Client: Which surface does this nanobody cover? Its target is a PD-(D/E)XK endonuclease-like domain-containing protein.

Target sequence: MYIPPIVNKYTYVGYNRIEGGPQGRLYSTPSGNLPSVTTILSATSDNEGLKKWREAIGEEKANAITLEATTVGTFMHENLERRLVGDPDHHGGMPIRVLARSMADCIQENAWPKINEVWGQEVPLFYEGLWAGTTDLVGIHDGIPSIMDYKNSRKPKTWEYIENYRLQLAAYAIAHNAMFGTEIDRGVIFICVRKDPQNLQYQEFVIEGTDFEEAKQMWIERVEQFYAQRGDM

Starting nanobody: QWQLVESGGGLVQAGGSLRLSCTASGFTFGSVFAGWYRQTAGNEREWVAFILRSGNTTYADSVKGRFTISRDNAKNTVYLQMNSLKPEDTAVYYCATIDVSSSSFKRYWGQGTPVTVSS

Predicted complex (target, then binder):
């Protein structure tokens, strides 16, 4: 299967993550300890649907579903990261690891052929004193500089249900542009849909033009809301 | 057209205080993210503090508890109160804004005001 070339166009320096505090995930950056993009999105989202879902199926089952999604997603990301650098993971007969390798196959087969070059993977980013995060890929997608992220989902997503993903890509683009003087105005979401583990499906969302500009503005409104809620940290 | 004019820099002994001011024309500080940066010779500008449109503030770790950013919308002015100054705070201080209402997120700079902290 095709593996996009790595082009070391920029020097990316890692930041320490601080997990699980009362304020969620933080990053230790040159601008200080900053909240992650996902922490800001979680804190500013309407979680009523999630709460109702958890109530309907029960906490034990909801926790199991969440753990499965997180675990298989982590394994899928690790598989793709290693493949990109020519060190594929051959380990594990455990069903969840087998599924994750199949999900990585799905992404590699469907998404990677459009990636012309990769500038970096697991790219740590921050924006001034406001937010930080790590994006899965930065590079050229379909001939255009793009922020790219892998997702997994039990069900197919609609444009409405990917709002937070769109804002996440916008946050990473704003940060990369500020840090490196780039003009990234496009994001791509690669989704492996695992509703049927024996027949994985692929969804791709390209966010560009007016949609990307809207995502940037919506992201800024979330940042304002987050810091207004923090008051007397 | 957007302009920023800083004032209040100077020479101060360690442990002392200074208050920097930045007055804007062409826009209101209530409509932008505003902040302060500083720069030492041979280095890139370092972010110091922001004040958001809502009035909420953030600070670099190196200045937390010593510096306070504030805004007076009636005077269209942003301040940086610098207390317990250290020799390592010596830099040229720049007022800055980020136009978050435009898709470019364009940053506007003042001319800078030098601050020297003697030991």
């Amino acid at each position: 299967m095709y593996i996009p070339p790595i082009v070391n166009k920029y020097t990316y320096v890692g930041y320490n993550r601080i997990e699980g505090g009362p304020q969620g995930r933080l990053y230790s950056t040159p601008s200080g300890n900053l909240p992650s993009v996902t922490t800001i999105l979680s804190a500013t989202s309407d979680n009523e649907g999630l709460k109702k879902w958890r109530e309907a199926i029960g906490e034990e089952k909801a926790n199991a579903i969440t753990l499965e999604a997180t675990t298989v997603g982590t394994f899928m990301h690790e598989n793709l990261e290693r493949r990109l650098v020519g060190d594929p993971d051959h380990h594990g007969g455990m069903p969840i690891r087998v599924l994750a390798r199949s999900m990585a196959d799905c992404i590699q087969e469907n998404a990677w052929p459009k990636i012309n070059e990769v500038w970096g993977q697991e790219v740590p980013l921050f924006y001034e004193g406001l937010w930080a995060g790590t994006t899965d890929l930065v590079g050229i997608h379909d001939g255009i500089p793009s922020i790219m992220d892998y997702k997994n989902s039990r069900k197919p997503k609609t444009w409405e249900y990917i709002e937070n993903y769109r804002l996440q890509l916008a946050a990473y683009a704003i940060a990369h542009n500020a840090m490196f003087g780039t003009e990234i105005d496009r994001g791509v979401i690669f989704i492996c849909v695992r509703k049927d583990p024996q027949n994985l499906q692929y969804q791709e969302f390209v966010i560009e033009g007016t949609d990307f500009e809207e995502a940037k503005q919506m992201w800024i409104e979330r940042v304002e809301q987050f810091y207004a809620q923090r008051g007397d940290m | 057209q957007w302009q920023l004019v800083e004032s209040g820099g100077g020479l101060v002994q360690a442990g002392g205080s200074l208050r920097l001011s930045c007055t804007a024309s062409g826009f209101t500080f209530g409509s932008v993210f505003a902040g302060w940066y500083r720069q030492t010779a041979g280095n890139e500008r370092e972010w110091v503090a922001f004040i958001l449109r809502s009035g909420n503030t953030t600070y670099a770790d190196s200045v937390k508890g010593r510096f306070t950013i504030s805004r007076d919308n009636a005077k269209n002015t942003v301040y940086l109160q610098m207390n317990s100054l250290k020799p390592e705070d010596t830099a040229v201080y720049y007022c800055a804004t980020i136009d978050v209402s435009s898709s470019s997120f364009k940053r506007y700079w003042g001319q800078g005001t030098p601050v020297t902290v003697s030991s």

Consultant: It covers a helical face running from E213 to A228, along with the neighboring stretch from Y127 to L130. Numbering is sequential along each chain, not an antibody scheme. All structures and outcomes here are computed predictions, with no binding measurements behind them.

Client: Is the effect of the binder mutations G30S and S103G on affinity positive, negative or null?

Consultant: Positive, by prediction, so this mutant becomes the reference, the design carried forward for comparison. In CDR3, S103 touches and hydrogen-bonds to target E213. Glycine gives that up but keeps the backbone hydrogen bond to target K216. Position 30 in CDR1 makes no lasting contact either way. Glycine may let the loop bend more comfortably, but neither mutation can be credited alone.

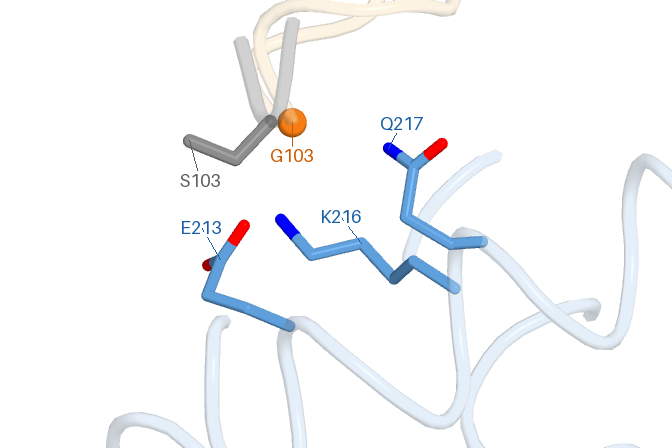
S103G beside target E213, K216 and Q217, with the old side chain gray, the new one orange and target residues blue. These views use one predicted model apiece and draw its polar contacts as dashes; the text goes by what most predictions agree on, which may be fewer bonds.

Client: Are I98T and S101L tolerated without loss of affinity?

Consultant: No, predicted affinity falls, and the reference stays. In CDR3, I98 rests against target Y127, whereas threonine hydrogen-bonds to it. Position 101 only grazes target Q217, as serine or leucine. A polar bond may be a poor trade for nonpolar contact with that ring, though L101 could share the blame.

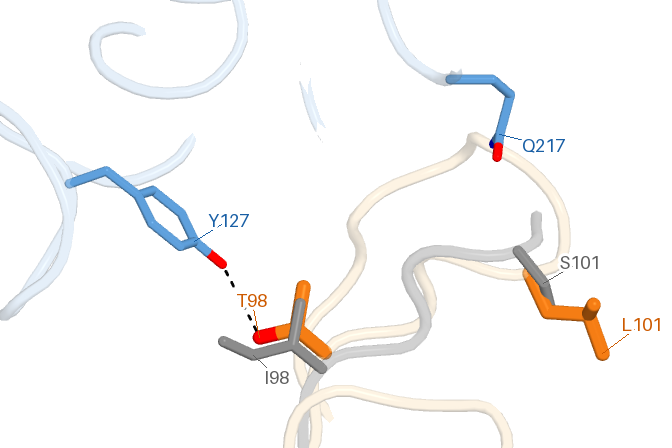
I98T and S101L with target Y127 and Q217.

Client: True or false: relative to the reference, S101F with F105L would favor binding.

Consultant: False; the pair is predicted to disfavor it strongly. F105 in CDR3 nestles among target I174, K216 and I220. In the mutant the binder shifts: L105 lies against target Y227, while F101 meets Y127, L130, W131 and I220. The new aromatic contacts apparently cannot make up for the lost arrangement.

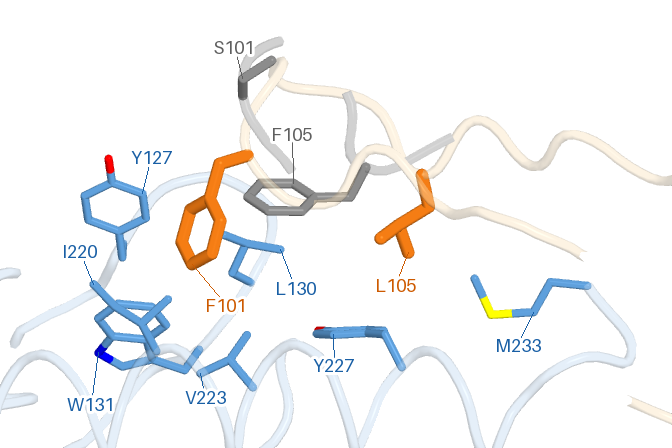
F105L and S101F near target Y127, L130, W131, I220 and Y227, with the old binder laid onto the new pose.

Client: Is the N56G version a better binder than the reference?

Consultant: Yes, it is predicted to be better, and it becomes the reference. N56 in CDR2 leans on target Y227 and A228, which glycine hardly reaches. Nearby, however, binder L52 gains contact with target V223, and binder R53 and S54 gain backbone hydrogen bonds to target E224. Glycine may let CDR2 settle against the helix, outweighing some lost packing on target E128.

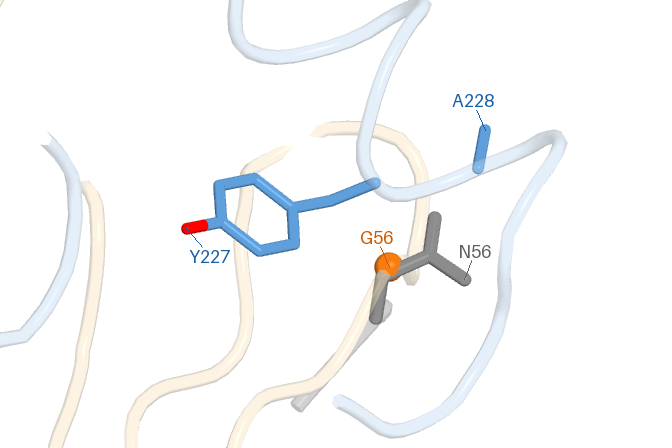
N56G beside target Y227 and A228.

Client: Does binding survive G56D and R107T intact?

Consultant: Yes, predicted binding is about the same, and the reference is kept. D56 restores packing against target Y227 and A228, while T107 in CDR3 loses arginine's salt bridge to target E128. Binder S54 also loses its bonds to target E224, and binder D61 gains a backbone bond to target S31. These gains and losses may cancel.

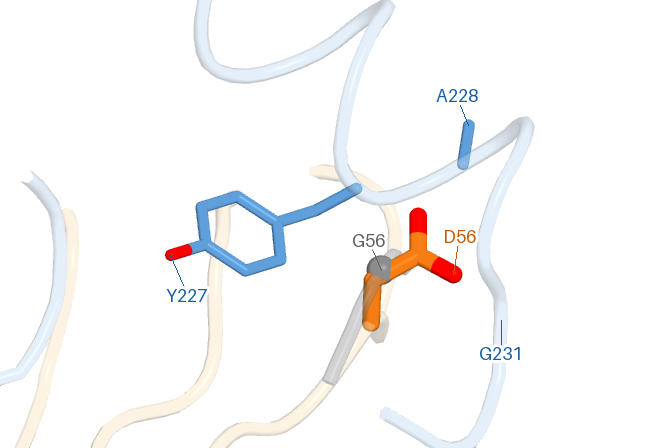
G56D with target Y227, A228 and G231.

Client: Do Y59A and F105V have a positive, negative or null effect on affinity?

Consultant: Strongly negative in the prediction. Position 59 in CDR2 has no stable contact before or after. F105 has its three packing partners and a backbone hydrogen bond to target Y127, but V105 lies against target Y227 in a differently docked binder. Valine may be too small to hold the original site.

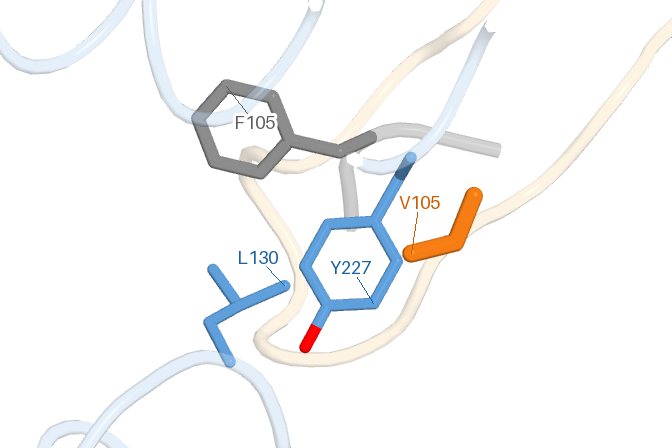
F105V near target L130 and Y227, with the old binder laid onto the new pose.

Client: Is F105V tolerated when paired with S102A instead?

Consultant: No, modelled affinity drops against the reference. Position 102 in CDR3 makes no persistent contact as either residue. Again the binder docks differently, with V105 on target Y227. The shared mutation is the likely cause, though neither mutant isolates it.

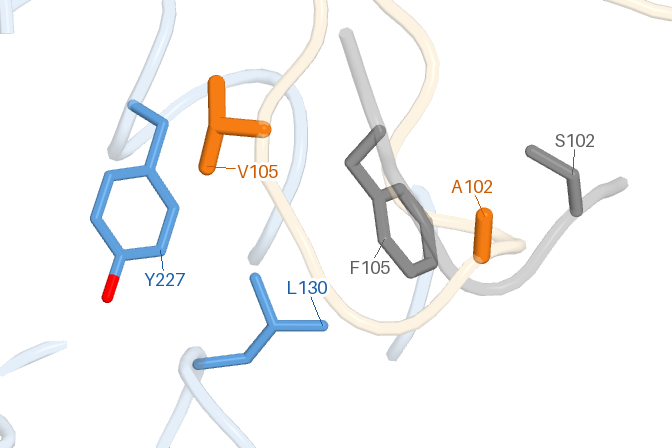
F105V and S102A near target L130 and Y227, with the old binder laid onto the new pose.

Client: True or false: T58V would favor binding.

Consultant: False; predicted binding is essentially unaffected, so T58 stays. This CDR2 residue sits against target Y227. Valine, similar in shape with a methyl replacing the hydroxyl, keeps that contact and adds target M233, to no evident benefit.

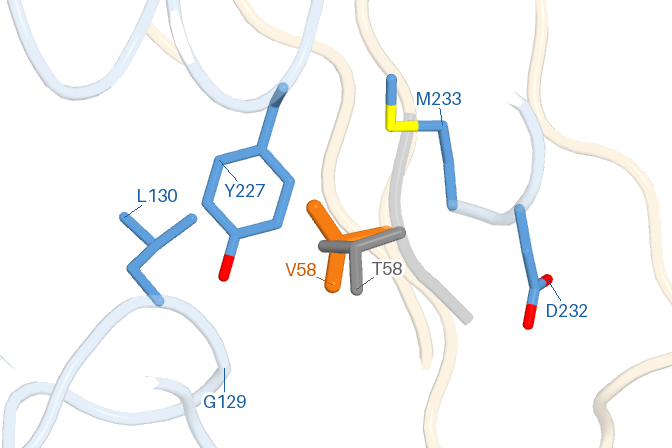
T58V among target G129, L130, Y227, D232 and M233.

Client: Is the mutant with L52F and Y59F a better binder than the reference?

Consultant: No, it is predicted to be far poorer. L52 in CDR2 fits among target L130, V223, E224 and Y227. Phenylalanine loses V223, and binder S54 loses its hydrogen bonds to target E224. Position 59 still has no steady partner. The bulkier ring at 52 may push CDR2 out of place, though Y59F could contribute.

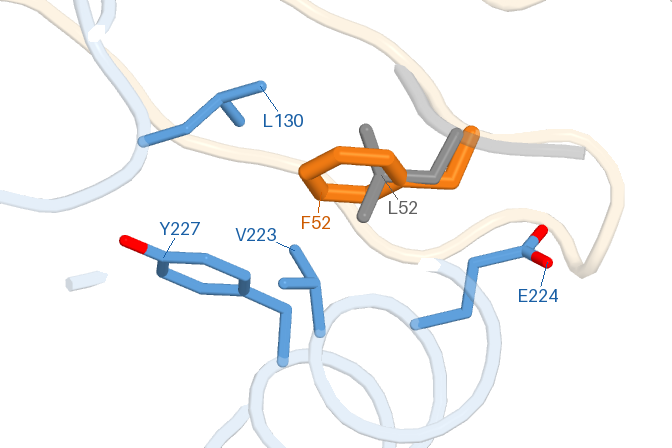
L52F among target L130, V223, E224 and Y227.

Client: Does binding survive F33I and S54G intact?

Consultant: Yes, and it is predicted to improve, making this the reference. F33 in CDR1 presses on target L130, I220 and E224, which isoleucine only brushes. G54 in CDR2 loses serine's side-chain bond to target E224 but retains the backbone one. These reduced contacts do not explain the gain, and either mutation could be responsible.

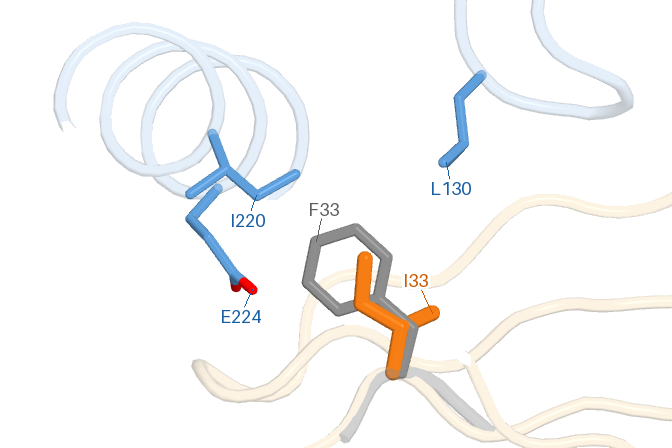
F33I beside target L130, I220 and E224.

Client: On this reference, is the effect of T58V positive, negative or null?

Consultant: Effectively null, as computed, so threonine remains. Here T58 only skims target G129, L130 and Y227, while valine sits more firmly on Y227. In both backgrounds, the hydroxyl seems to matter little.

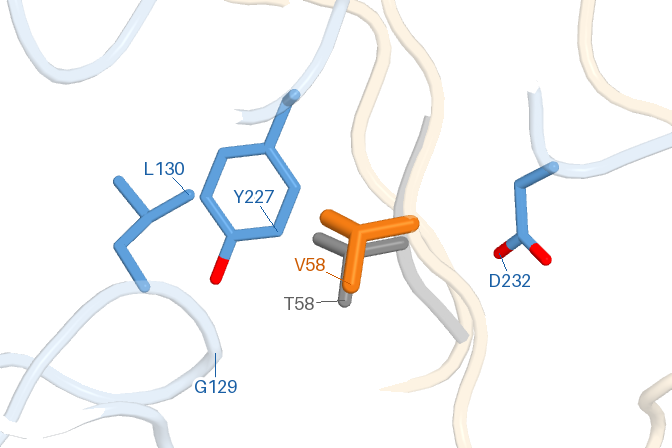
T58V with target G129, L130, Y227 and D232.

Client: Are R53E and G54R tolerated without loss of affinity?

Consultant: No, affinity is expected to fall. R53 in CDR2 forms a salt bridge with target E224, and glutamate puts a negative charge beside that acid instead. R54 gains a salt bridge to target E221, and both backbone bonds to E224 persist. Repulsion plausibly outweighs the new pairing, although losing glycine may also cost something.

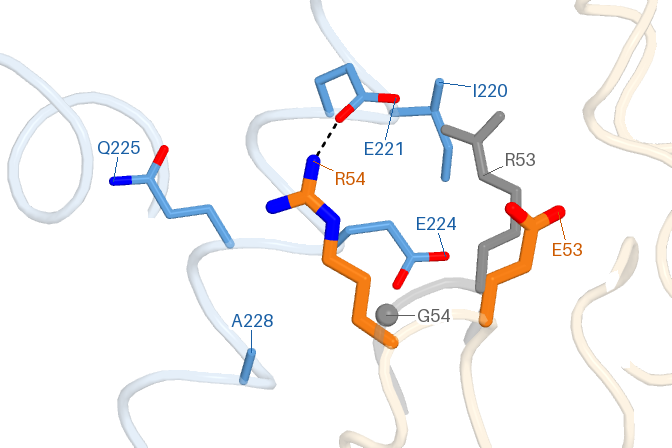
R53E and G54R near target I220, E221, E224, Q225 and A228.

Client: True or false: I98A with F105A would favor binding.

Consultant: False; predicted binding is far weaker. A98 scarcely reaches target Y127. A105 keeps only a faint contact with target I174, losing K216, I220 and the backbone bond to Y127. Trimming both CDR3 side chains probably leaves nonpolar surface unfilled.

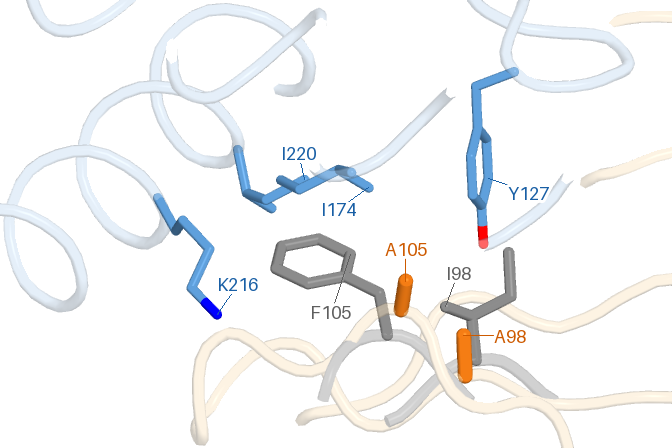
F105A and I98A with target Y127, I174, K216 and I220.

Client: Does the version with S101D and F105E bind better than the reference?

Consultant: No, it is modelled as much poorer. D101 gains a backbone hydrogen bond to target Q217. E105 touches target I174 and forms a salt bridge with K216, but loses I220 and lies near the like-charged D185. A carboxylate seems ill suited to this partly nonpolar site, even with a lysine to pair with.

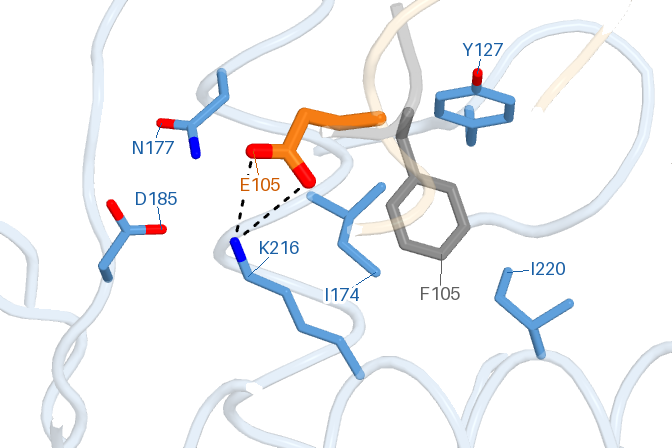
F105E among target Y127, I174, D185, K216 and I220.

Client: Does binding survive F105S alone?

Consultant: No, it weakens greatly in the prediction. Serine makes only glancing contacts with target Y127, I174, N177 and A178, in place of phenylalanine's close packing and backbone bond. This single mutation isolates position 105 and suggests that the site needs a large nonpolar ring.

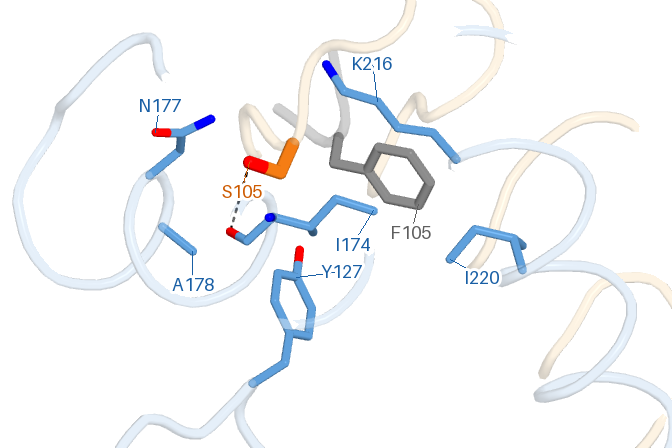
F105S among target Y127, I174, N177, A178, K216 and I220.

Client: Which design ranks highest overall?

Consultant: The one carrying G30S, F33I, S54G, N56G and S103G. It is predicted to bind far better than the start, with a confidently modelled interface.

Its sequence: QWQLVESGGGLVQAGGSLRLSCTASGFTFSSVIAGWYRQTAGNEREWVAFILRGGGTTYADSVKGRFTISRDNAKNTVYLQMNSLKPEDTAVYYCATIDVSSGSFKRYWGQGTPVTVSS

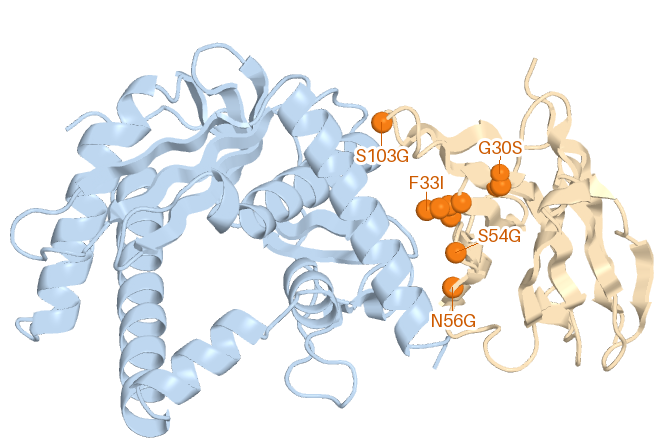
The whole final complex, with the target pale blue, the binder pale orange and side chains that differ from the start as orange spheres.

Client: What does this target want from a binder?

Consultant: Above all, the predictions favor phenylalanine at binder position 105, against target I174, K216 and I220. Every mutant replacing it fares worse. On the evidence of paired mutations, they also favor nonpolar I98 on target Y127, a leucine-sized residue at 52 between target L130 and V223, and positive R53 facing target E224. Binder Y37, W47 and R107 surround target E128, though the salt bridge there appears dispensable alongside G56D.

The favored design has glycine at 54, 56 and 103, with only N56G shown to help by itself, and position 58 accepts threonine or valine. The predictions argue against smaller or charged residues at 105 and, less certainly, against a small or polar residue at 98, extra bulk at 52 and an acid at 53.